Q: An arginine in a short helix of the target, a flavin reductase from Paracoccaceae, is met by two helices and the tail of an 86-residue minibinder. Here are the sequences.

Target: MHSQDFPTLDPMLFRSLIGRFATGVAVILAKDDDRPCGMTVNSLTSVSLDPTLLLFCARNESRSADTVLRVGRFSVNILKRDQTEISNAFSGRGDVASVPLLRDRGFLRLADASAVFLCDLHEVFPGGDHRIILGRPVHMEAPEGQVDPLLFIGGQYAQLPKPPTDRLTC

Starting binder: SNFFNMPFPPELPFLLDEMQRELNRIMKLDDEEERERLSQELLEEHIEKLREYFGGDEENELFQGALELMKYWVENADKYDFDGIW

Predicted structure:
Amino acid sequence: MHSQDFPTLDPMLFRSLIGRFATGVAVILAKDDDRPCGMTVNSLTSVSLDPTLLLFCARNESRSADTVLRVGRFSVNILKRDQTEISNAFSGRGDVASVPLLRDRGFLRLADASAVFLCDLHEVFPGGDHRIILGRPVHMEAPEGQVDPLLFIGGQYAQLPKPPTDRLTC
Amino acid sequence: SNFFNMPFPPELPFLLDEMQRELNRIMKLDDEEERERLSQELLEEHIEKLREYFGGDEENELFQGALELMKYWVENADKYDFDGIW
Repeated sequence: MHSQDFPTLDPMLFRSLIGRFATGVAVILAKDDDRPCGMTVNSLTSVSLDPTLLLFCARNESRSADTVLRVGRFSVNILKRDQTEISNAFSGRGDVASVPLLRDRGFLRLADASAVFLCDLHEVFPGGDHRIILGRPVHMEAPEGQVDPLLFIGGQYAQLPKPPTDRLTC
Repeated sequence: SNFFNMPFPPELPFLLDEMQRELNRIMKLDDEEERERLSQELLEEHIEKLREYFGGDEENELFQGALELMKYWVENADKYDFDGIW
């Protein structure tokens, strides 16, 4: 078998077909000497319960991922349905300076999110034109009550349908 | 809807993602003069790719939005990291 016997798949078709797998949206945040950096991802994946591990994938070119690897700490901030502007900011389509951030236990994180994980860097693997970055949460939290997540499908943001109003059972 | 929330045709996200990746590579260079020169060359190159994609229709709303986004990235690359996803 020769190395050239395998056909090259179309990356545009690949992206289109993978986009049918609905995901949430998360922002990865880190800081380098008080300079915040971050990236929006839809590749967040749970890996293990013992130890507790998660992963995300970042472009090899990502300067924000370089910072994560250098400083060894980052937060994962799962977005709510009304946070498309935050998602846009950290994917190069919006204004990062206006996003409310806070410091928590030595980590940079969003002030408000559907869930937050504060992670130590665990391990990094190559994945073609991306890096596979594993984190080990050392703290995790979520606001009380149900939150309605920001979704991504077909290259577009989406939300769950709102449930019928139920004022009597709140 | 505004440009930041508009869906793109399939090829446009690839062109924008390619530019972000190259800009990030350029911004890792130590030489500031080289970064500035290469960033402007990258912008000009990608504006031409954008024109070809739209068949020269520069009045197209998506063309103008992508053009302004590309300019925004080059103008602000020293302040912000521009990482795409997907």

What surrounds that arginine?

A: That is the target's R63, in a site that also holds R15, R35, R59 and R93, acidic E61 and D66, and nonpolar P11 and M12. The binder's first helix runs from M12 across to R63, while its third helix and tail reach R63 and the loop around R93. All structures and outcomes here are computed, and none is measured. Each variant is compared with the template, the best design so far, and its substitutions carry forward only if it improves on it.

Q: What does F8K/F14V/D17E do to the starting binder?

A: Predicted affinity falls sharply. In the opening loop, F8 lies against the target's R93, whereas K8 finds no lasting partner. On the first helix, F14 covers the target's P11, M12 and R15, but the smaller valine reaches only M12. E17 keeps the salt bridge to R59 and adds R15, so the lost aromatic surface seems the likelier cost.

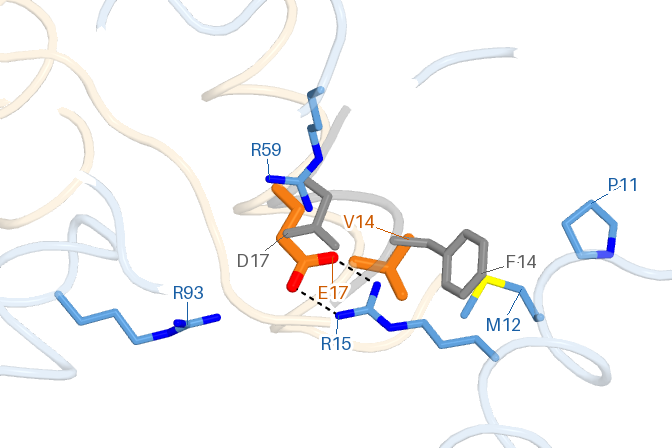
F14V and D17E beside the target's M12, R15 and R59, with old side chains gray, new ones orange and target residues blue. The close-ups each come from a single predicted structure, whose polar contacts are dashed; the text goes by what most predictions agree on, which may be fewer bonds.

Q: And F14L/D17V/D81N?

A: It is predicted to bind far more weakly, with no reliable placement on the target. In the template, D17 pairs with the target's R59, and D81 in the tail with R35 and R63. Removing those charges along with the ring of F14 plausibly undermines the fit.

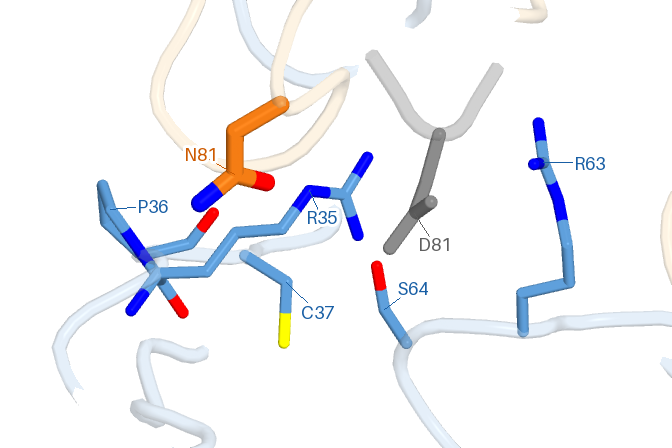
D81N, laid onto the template's pose, near the target's R35, R63 and S64.

Q: How about E11I/P13W/F14W, all on the first helix?

A: Predicted affinity is essentially unchanged, so the template stays. I11 meets the target's M12 as glutamate does, and W14 still covers P11 and M12, though not R15. W13 rests on R93 instead of R15, while the binder's L69 leaves R93. A large ring appears acceptable at position 14.

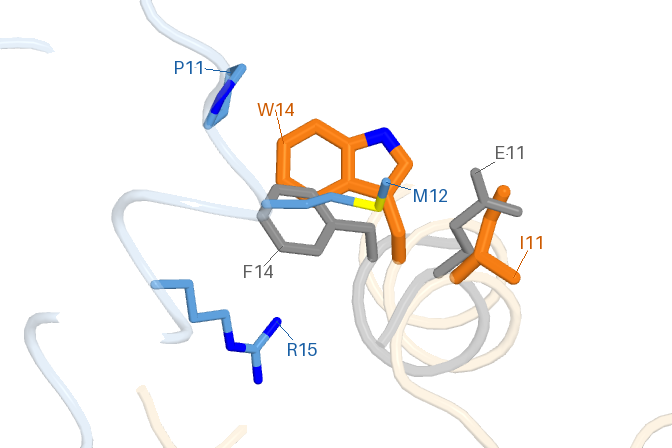
F14W and E11I beside the target's P11, M12 and R15.

Q: What happens with E11I/N24E/G84Q?

A: The modelled interaction gets much weaker, and its geometry is uncertain. E11I also occurs in the previous, neutral variant, so suspicion falls on the others. On the first helix, N24 hydrogen-bonds to the target's R63 beside E61, which might repel a glutamate. G84 in the tail skims R59 and S91, where a side chain may fit poorly.

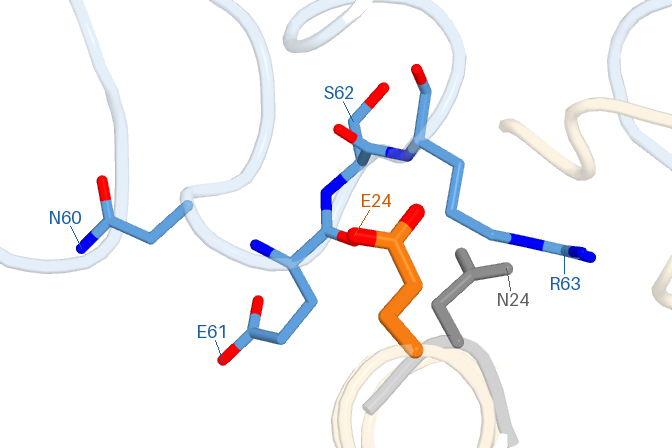
N24E, laid onto the template's pose, near the target's E61 and R63.

Q: What about R21K/L69W/A77V?

A: This is predicted to destabilize the complex. On the first helix, K21 still lies against the target's R59 and E61 but lacks arginine's salt bridge to D129. On the third helix, W69 keeps the contact with R93, and V77 the backbone hydrogen bond to R63. The lost bridge may contribute, as may the added bulk.

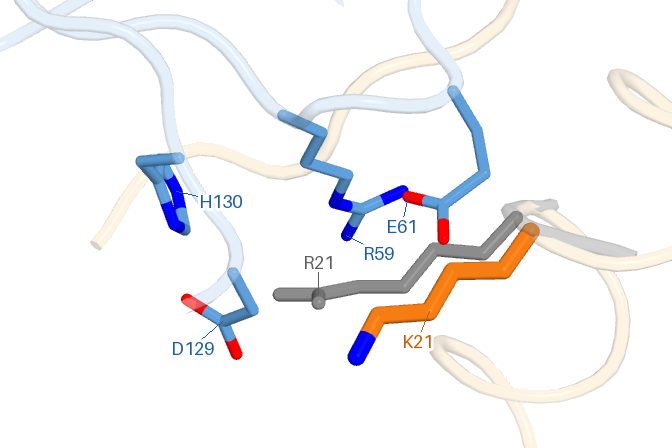
R21K among the target's R59, E61 and D129.

Q: And P13E/N60D/K79I?

A: Predicted affinity rises, and this variant becomes the template. P13 only leans on the target's R15, whereas E13 forms a salt bridge with R93. An acid suits this arginine-rich surface, and removing proline may also steady the helix. The binder's loop residue 60 has no lasting target contact before or after, and third-helix residue 79 only grazes R35. Both substitutions make the binder more negative, so credit cannot go to E13 alone.

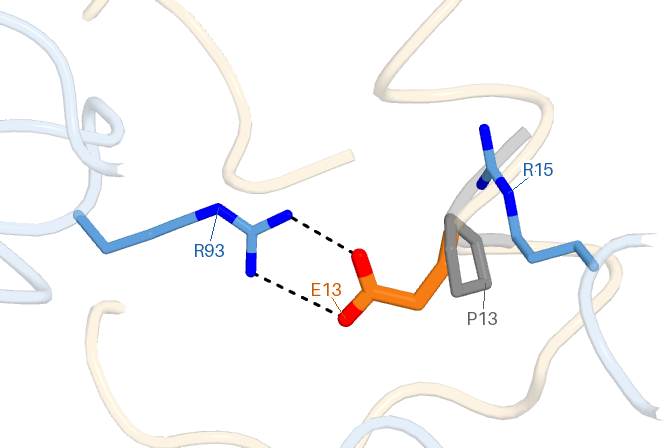
P13E with the target's R15 and R93.

Q: What does F14L/M27K/G84E do?

A: The complex is predicted to be strongly destabilized. L14 keeps the target's M12 but loses P11. On the first helix, K27 replaces methionine against R63, bringing positive charges together. E84 gains a salt bridge to R59, but that evidently does not offset the costs, which may include losing glycine's flexibility.

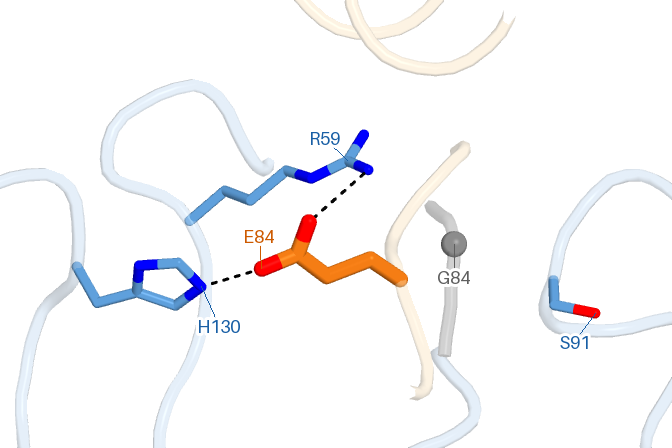
G84E near the target's R59, S91 and H130.

Q: How does R21V/N24Q/K28Y fare, along the first helix?

A: It is predicted to bind more weakly. V21 keeps the target's R59 but loses E61 and D129, and Q24 hydrogen-bonds to R59 instead of R63. Y28 trades lysine's salt bridge with D66 for a hydrogen bond and gives up its bonds to the target's backbone. The binder's D17 and Q20 also lose their polar links to R59, suggesting a disturbed network.

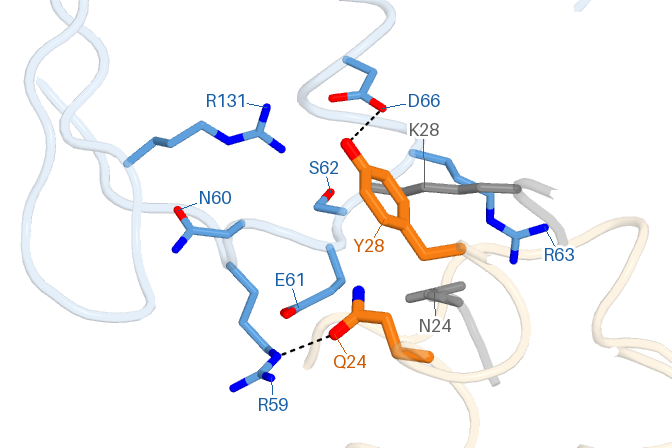
K28Y and N24Q among the target's R59, E61, R63 and D66.

Q: And E13D/F14Y/Y72T?

A: The modelled interaction gets weaker. D13 preserves the salt bridge to the target's R93, but Y14 loses P11, perhaps because its hydroxyl suits that nonpolar patch poorly. On the third helix, Y72 brushes G94 and D95, while threonine makes no persistent contact.

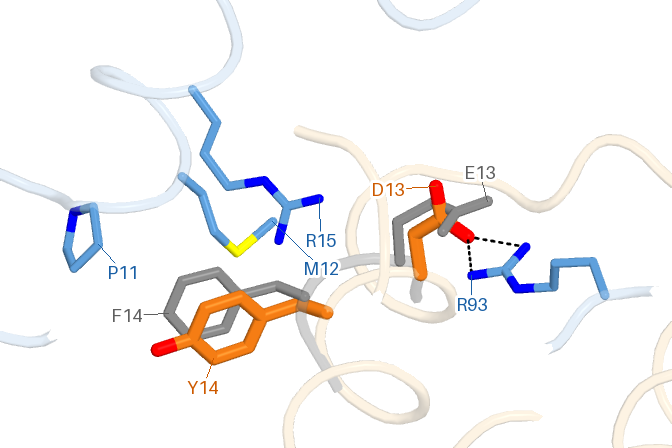
F14Y and E13D near the target's P11, M12 and R93.

Q: What comes of E11L/Y72Q/G84E?

A: Predicted affinity falls steeply. L11 keeps the contact with the target's M12, and Q72 loses tyrosine's light touch. E84 forms salt bridges with R15 and R59, yet its neighbor D83 no longer nestles against S62. Replacing glycine may distort the tail despite the favorable charge.

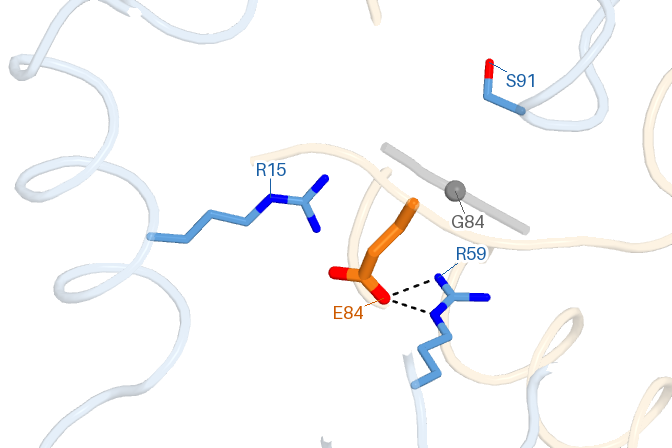
G84E with the target's R15, R59 and S91.

Q: What about E11D/R25D/Y72L?

A: This one is predicted to bind much more weakly. On the first helix, R25 forms a salt bridge with the target's E61, and aspartate puts a like charge there instead, probably causing repulsion. The shorter D11 hardly reaches M12, and L72 has no stable target contact.

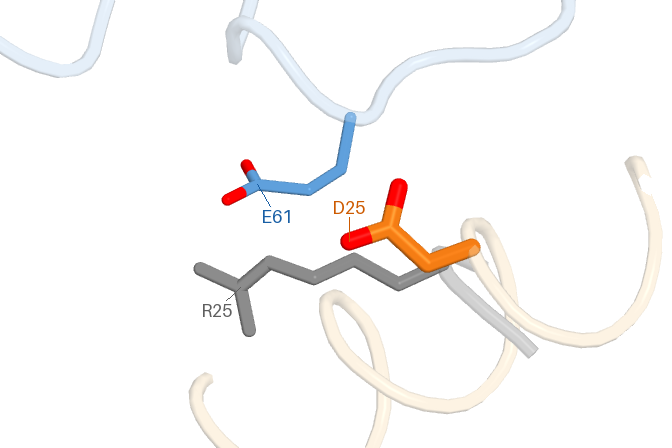
R25D beside the target's E61.

Q: And N5I/E13D/D17E?

A: The modelled interaction holds about level, and the template stays. In the opening loop, I5 loses asparagine's hydrogen bond to the target's N88. D13 still pairs with R93, while E17 keeps R15 but loses R59. The binder's R21 also parts from D129, so that bridge looks dispensable, unless new contacts from F8 to R93 and P10 to M12 compensate.

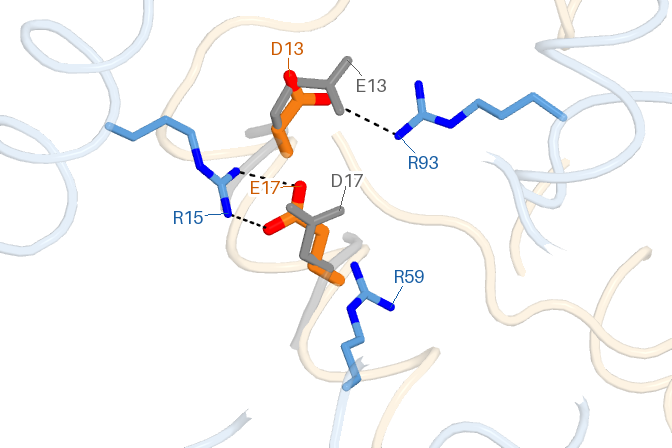
D17E and E13D with the target's R15, R59 and R93.

Q: What does F4P/N24R/Y72T do?

A: Predicted affinity falls a long way, and no dependable pose emerges. In the template's opening loop, F4 rests on the target's R93 and G94, a surface proline could hardly cover. Arginine at 24 would put a positive charge where asparagine bonds to R63, and the ring at 72 is gone too. Any of these could contribute.

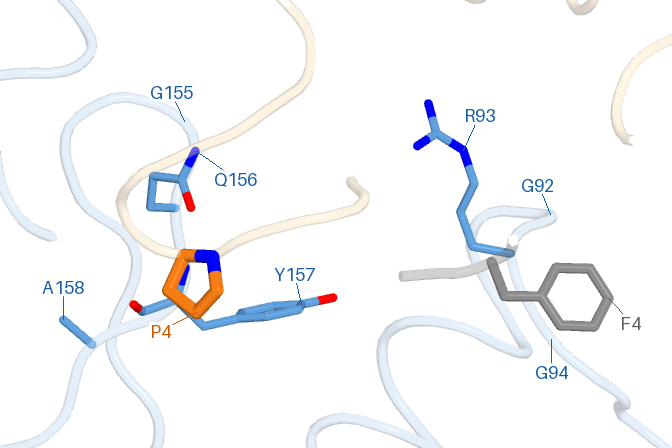
F4P, laid onto the template's pose, near the target's G92, R93 and G94.

Q: How about P10I/R25K/Y72F?

A: It is predicted to bind more tightly and becomes the template. Early in the first helix, P10 scarcely meets the target's M12, whereas isoleucine settles against M12 and R15, plausibly burying more nonpolar surface. K25 stays against E61 without the salt bridge, and F72 keeps a ring lightly touching G92 and G94. I10 is the clearest gain in contact, though no variant isolates it.

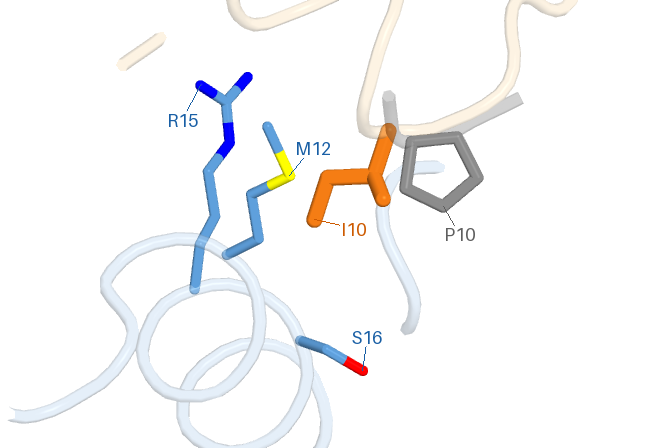
P10I beside the target's M12, R15 and S16.

Q: And I10Y/E13K/I79Y?

A: The modelled interaction weakens. Y10 shifts from the target's M12 toward S16, keeping R15. K13 gives up the salt bridge to R93, instead lying along R15 and bonding to the backbone of G155. Y79 exchanges a backbone hydrogen bond to R35 for contact with V96. The new contacts apparently fail to repay the old.

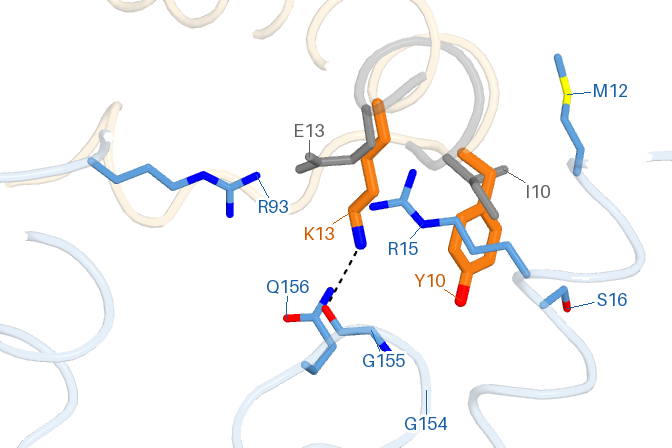
I10Y and E13K near the target's M12, R15, R93 and G155.

Q: What happens with E11W/N24E/G84E?

A: These substitutions are predicted to destabilize the complex. W11 still meets the target's M12, E24 gains a salt bridge to R63, and E84 gains one to R59. However, the binder's D83 loses its hold on S62, and I10 leaves R15. Added charge pairs may again come at the expense of the surrounding fit.

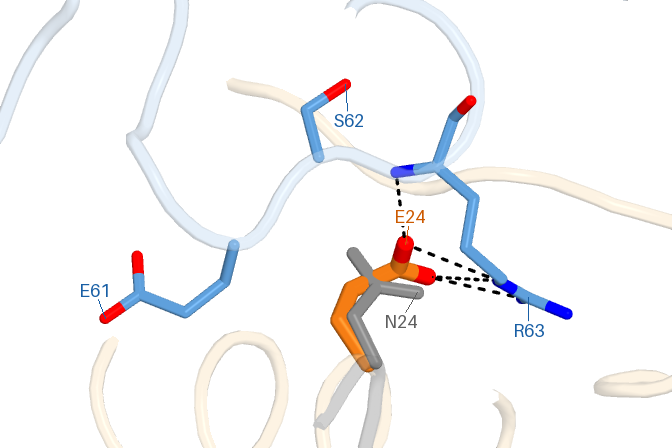
N24E with the target's E61, S62 and R63.

Q: Which design is best overall, and what does this target want?

A: The best carries P13E/N60D/K79I and P10I/R25K/Y72F. It is predicted to bind far more tightly than the start, with a confidently modelled interface.

Final binder: SNFFNMPFPIELEFLLDEMQRELNKIMKLDDEEERERLSQELLEEHIEKLREYFGGDEEDELFQGALELMKFWVENADIYDFDGIW

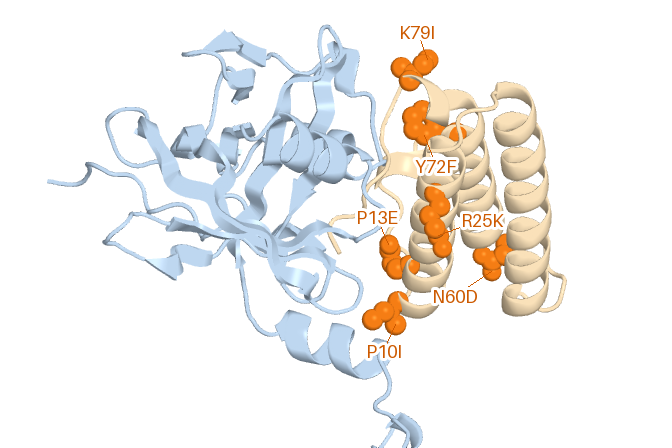
The final complex, with the target pale blue, the binder pale orange and side chains that differ from the start as orange spheres.

A: The predictions favor nonpolar cover for the target's P11, M12 and R15, with isoleucine at binder position 10 and phenylalanine, or perhaps tryptophan, at 14. They favor acids facing the arginines: position 13 for R93, 17 for R15 and R59, and 81 for R35 and R63. Around the target's E61, R63 and D66, they favor keeping R21, N24, M27 and K28, with a basic residue at 25. F4 against R93 and a ring at 72 also look worth keeping, although the light contacts at 72 do not explain that preference.

They disfavor a small or aliphatic residue at 14, lysine at 13 and an acid at 25. Every variant replacing N24 or G84 is predicted to bind more weakly, even when it gains a salt bridge. Because the substitutions come in groups, each preference is an inference, but charge seems to help only where it leaves the neighboring fit intact.